Designing a helical minibinder for a Mor transcription activator domain-containing protein

This site poses a problem of mixed chemistry. Its helices and loops present aliphatic and aromatic groups alongside amides and charges, so a binder must cover nonpolar surface without leaving polar groups buried and unpaired.

The target sequence is MTTWDTDYLPPSLCELVDVIGLQATQSLVSEYGGVRLTVPTKMPEDHPLADLLGIDAARKLSHHYAQERLDVPNAKAAIMAVRNQNMRQEHADGDSARVLARRYRLTERRVWEILSEGMPDDRQADMFSEGEAR

The starting binder, 76 residues long, is MSDLSPEEADERARELIRRQQAAMERFDRGGSPEALLEVMERVDREFARIGASPEHVGWSLLASQIARHRVERARQ

All structures and effects here are computed, with each outcome obtained by comparing predicted interfaces, and none is measured. Each variant is built on and compared with the incumbent, the best design so far. Mutations always refer to the binder, and target residues are marked as such.

The first variant combines M1→R and I17→T and ranks about level with the starting design, which is retained. Position 1, in a loop, makes no lasting contact either way. In helix 1, I17 rests against target L22, whereas the smaller threonine only grazes target Q26, suggesting that the isoleucine contributes little.

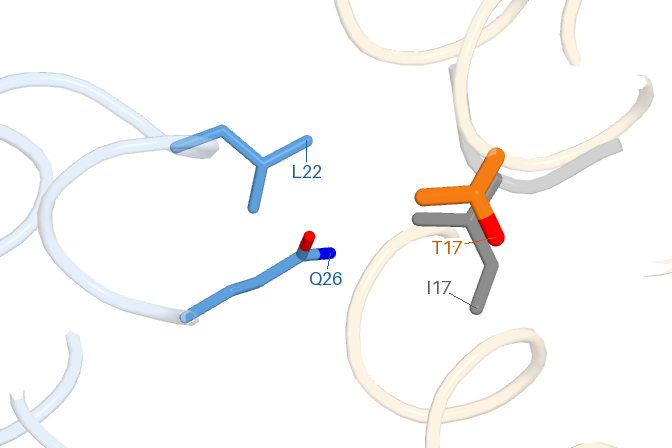
I17→T beside target L22 and Q26, with the old side chain gray, the new one orange and target residues blue. The close-ups each come from a single predicted structure, whose polar contacts are dashed; the text goes by what most predictions agree on, which may be fewer bonds.

With A52→R and H56→W, computed binding is essentially unchanged. Tryptophan in helix 3 makes fuller contact with target Q26 than histidine does, while the loop arginine gives up alanine's faint contact with target R105. Neither is kept.

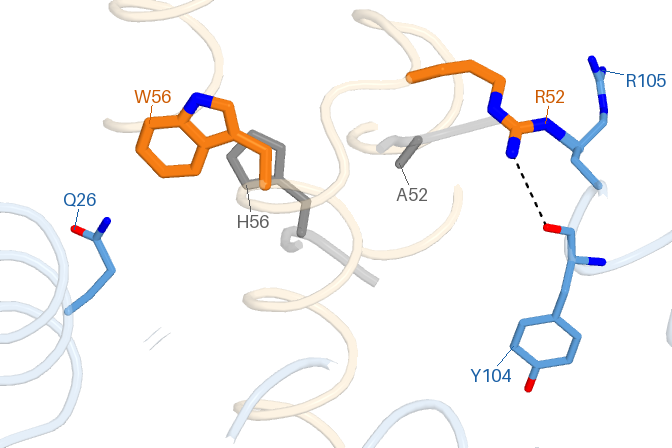
H56→W and A52→R with target Q26, Y104 and R105.

Q21→E with I66→W also performs on a par with the incumbent in silico and is set aside. Glutamate in helix 1 loses glutamine's hydrogen bond to the target L22 backbone. Tryptophan in helix 3 keeps target V17 and exchanges target L9 for C14. The two effects may cancel, or both may be small.

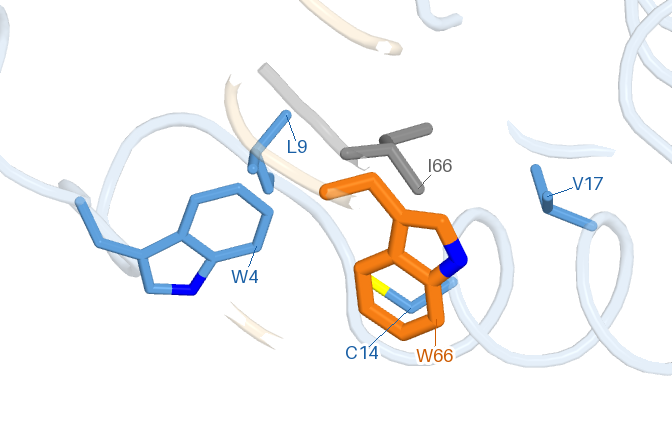
I66→W with target W4, L9, C14 and V17.

L62→F is expected to be a much stronger binder and becomes the incumbent. From helix 3, leucine engages only target L13, while phenylalanine reaches target L13, V17, L22 and V82. The broader ring probably fills a hydrophobic hollow, outweighing the accompanying loss of binder Q21's hydrogen bond.

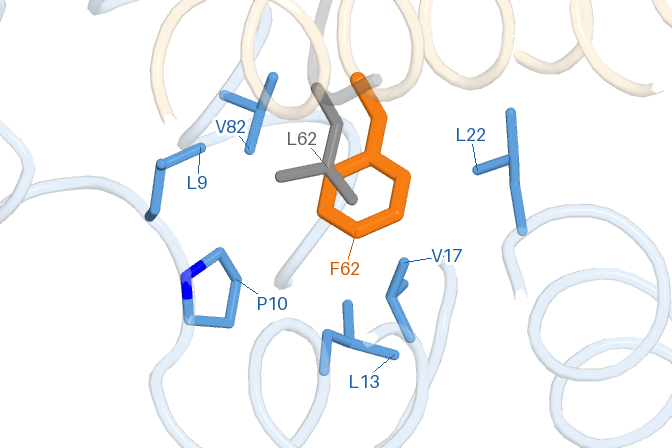
L62→F among target L9, P10, L13, V17, L22 and V82.

R70→K, in helix 3, ranks lower. Both side chains form a salt bridge with target D18, so the contacts do not explain the decline. Arginine's guanidinium group may simply pair better with the carboxylate.

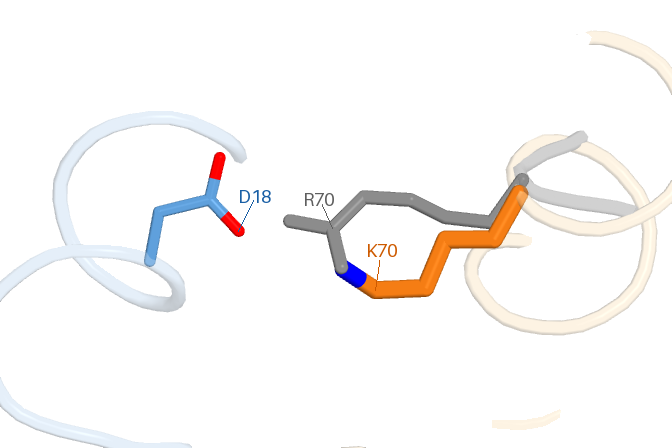
R70→K beside target D18, with the old binder laid onto the new pose.

L61→A leaves computed binding about where it was, and leucine stays. Alanine gives up contacts from helix 3 to target R83 and Y104 and merely brushes target V82 and N86. The leucine's packing therefore seems dispensable.

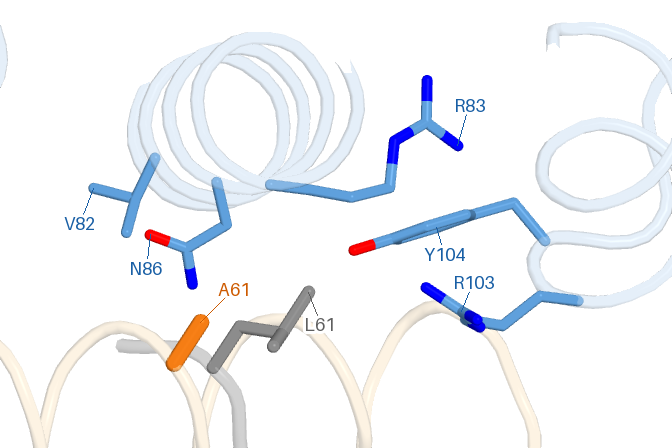
L61→A with target V82, R83, N86, R103 and Y104.

Together, I17→F and W59→F outperform the incumbent in silico, and both are carried forward. F17 lies against target Q23 and Q26, where isoleucine now only skims Q26. In helix 3, F59 retains target Q26 and I79 and trades target V29 for L22 and T25. Either ring could account for the gain.

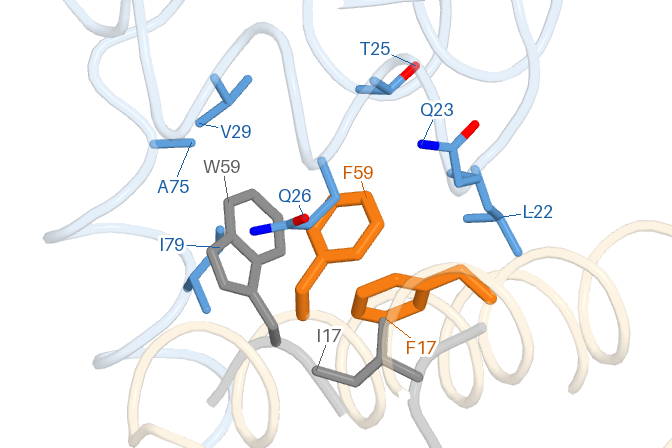
W59→F and I17→F with target L22, Q23, T25, Q26, V29, A75 and I79.

Q21→D is more likely to bind, by the model, and is adopted. In the incumbent, glutamine again hydrogen-bonds to the target L22 backbone, but aspartate bonds to the backbone of both target L22 and Q23. These residues begin a helix, where exposed amide groups suit a short carboxylate. Geometry probably matters as well as charge, since the longer glutamate made no such bond earlier.

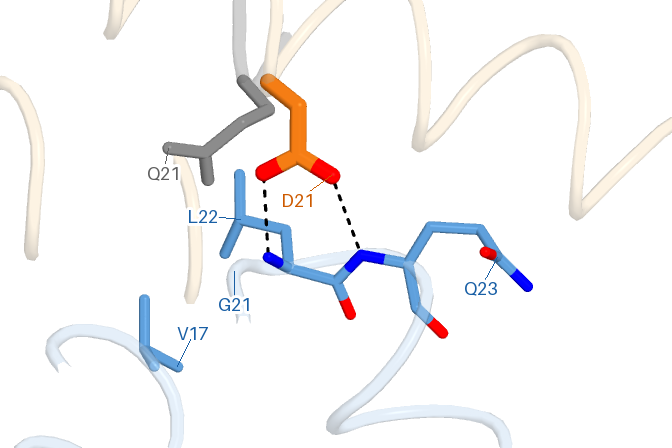
Q21→D with target V17, G21, L22 and Q23.

On Q65→F, computed binding goes down sharply. The ring, in helix 3, keeps glutamine's contacts with target L9 and V82 and adds target W4. Elsewhere, however, binder R14, P54 and I66 lose contacts, so its bulk may unseat the binder.

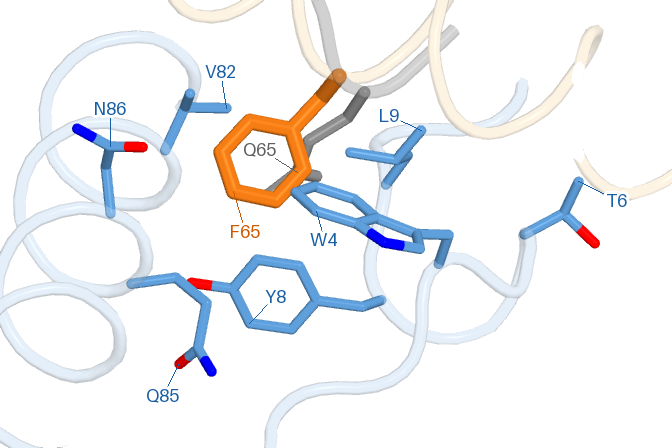
Q65→F with target W4, T6, Y8, L9, V82, Q85 and N86.

R18→E makes no appreciable difference to the ranking and is not retained. Both side chains lie against target Q23 from helix 1, suggesting that this contact is indifferent to the sign of the charge.

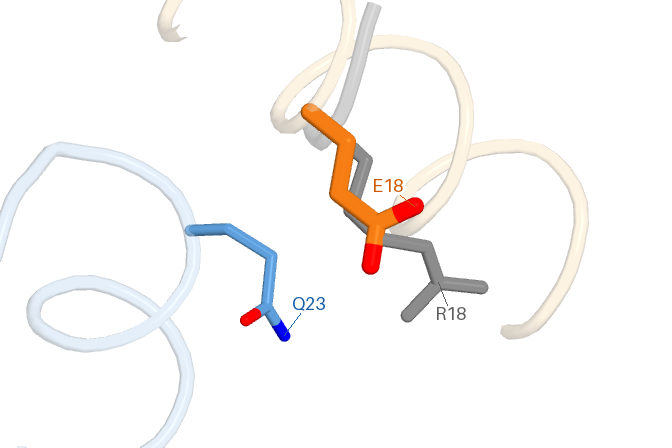
R18→E beside target Q23.

F17→N is expected to be a far weaker binder. Asparagine holds neither of the ring's contacts with target Q23 and Q26, and binder R14, Q65 and I66 also lose contacts. A broad, flat side chain appears valuable against these glutamines, although W59→F may still have contributed to the earlier gain.

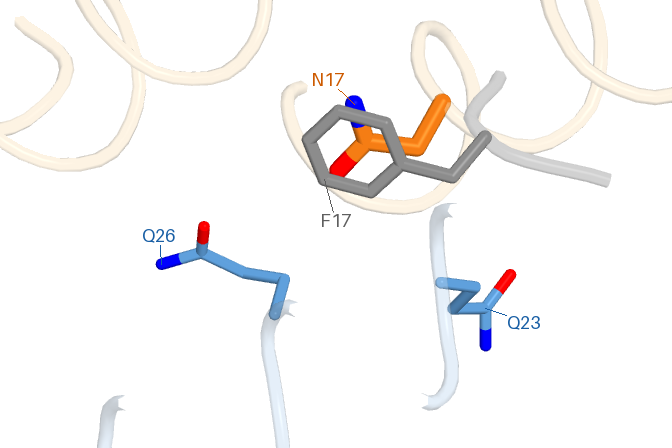
F17→N with target Q23 and Q26.

The reversion F62→L underperforms in silico. Leucine keeps target L9, L13 and V82 but shifts from target P10 and C14 toward A78 and I79. It still finds many neighbors, so phenylalanine's advantage probably lies in how well it fills the space.

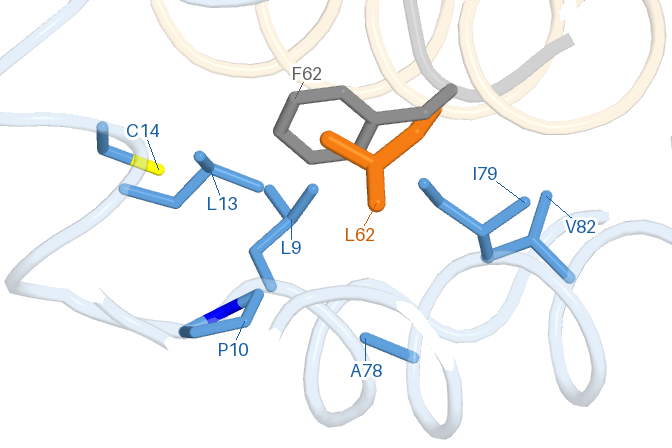
F62→L among target L9, P10, L13, C14, A78, I79 and V82.

M24→R ranks far lower. Methionine in helix 1 nestles against target L22, whereas arginine only grazes target V17, G21 and L22. The likely cost is lost hydrophobic packing, together with a charge placed beside nonpolar surface.

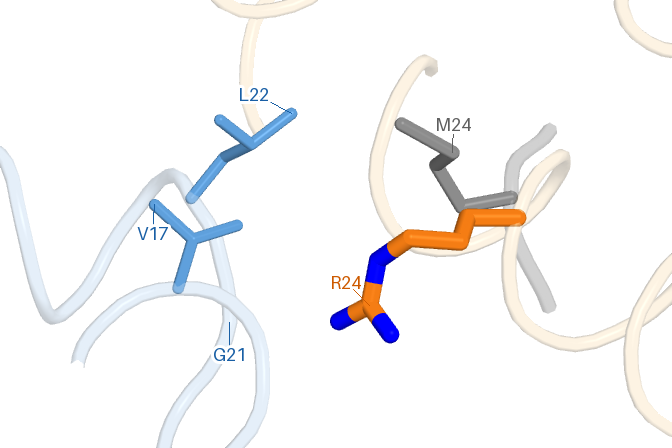
M24→R with target V17, G21 and L22.

With R18→Q and R49→P, the binder is less likely to bind, by the model. Glutamine preserves the contact with target Q23, while proline loses a marginal one with target R105. Because position 18 tolerates glutamate, distortion of helix 2 by proline is the likelier cause, though this variant does not isolate it.

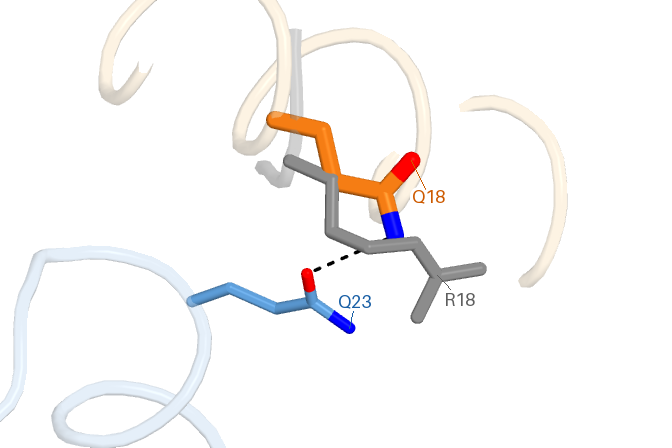
R18→Q beside target Q23.

R70→L sends computed binding steeply down. Leucine cannot form the salt bridge with target D18, and the model no longer places the binder with confidence. The ion pair may help fix the binder's position.

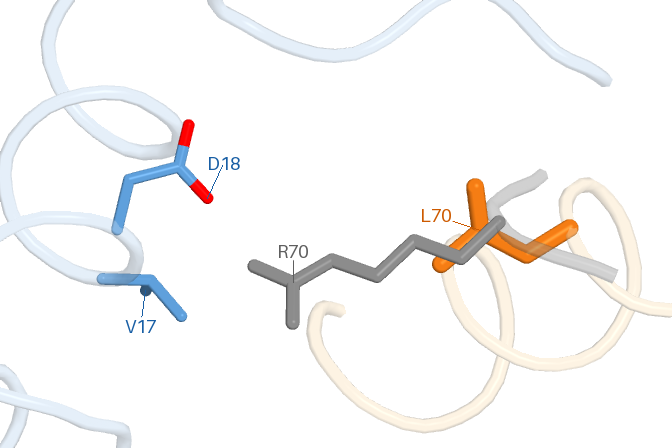
R70→L near target V17 and D18, with the variant laid onto the earlier design's pose.

A48→F, in helix 2, ranks higher and becomes the incumbent. Alanine scarcely reaches target R105, while phenylalanine lies against target R103 and Y104, whose flat side chains suit an aromatic partner. Target R105 also gains a hydrogen bond from the binder's M1 backbone and a salt bridge with binder D3, which may share in the benefit.

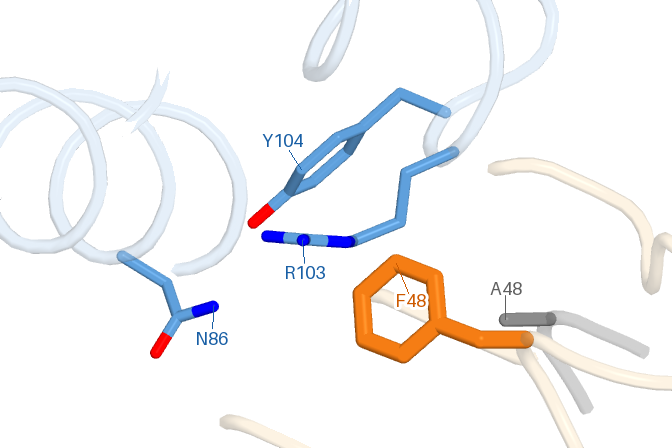
A48→F with target N86, R103 and Y104.

F48→P underperforms by a wide margin in silico. Proline retains only a trace of contact with target R103, and both new bonds to target R105 disappear. Besides removing the ring, it probably disturbs helix 2, as it lacks a backbone amide hydrogen.

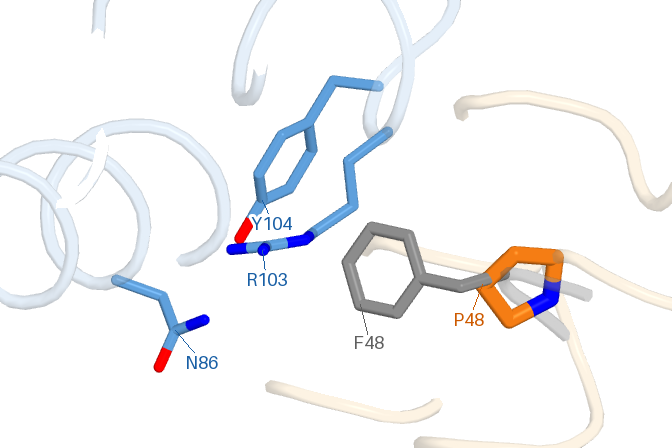
F48→P with target N86, R103 and Y104.

The best design overall carries I17→F, Q21→D, A48→F, W59→F and L62→F. It has a confidently predicted interface and is expected to be a much stronger binder than the starting design.

Its sequence is MSDLSPEEADERARELFRRQDAAMERFDRGGSPEALLEVMERVDREFFRIGASPEHVGFSLFASQIARHRVERARQ

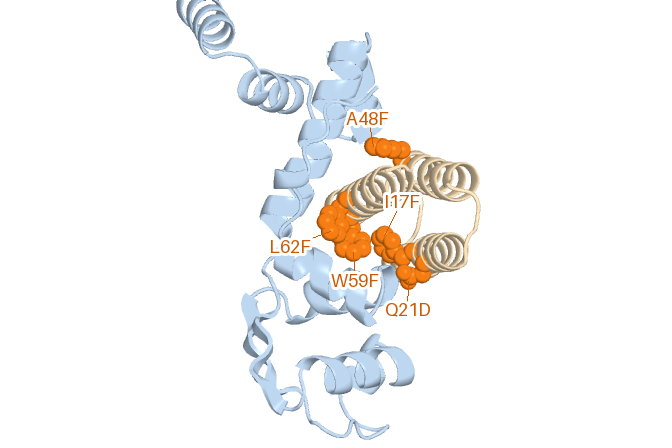
The final complex, with the target pale blue, the binder pale orange and the side chains that differ from the start as orange spheres.

For this target, the predictions favor phenylalanine at three binder positions: 62 in the hydrophobic hollow around target L13 and V82, 17 against target Q23 and Q26, and 48 against target R103 and Y104. F59 fits alongside these, though its own contribution is unresolved. Position 24 favors nonpolar methionine over arginine beside target L22. The favored polar anchors are aspartate at 21, bonding to the backbone of target L22 and Q23, and arginine at 70, paired with target D18. Positions 18 and 61 appear tolerant of change. The predictions argue against a bulky ring at 65, asparagine at 17, replacing the arginine at 70 even with lysine, and proline in helix 2.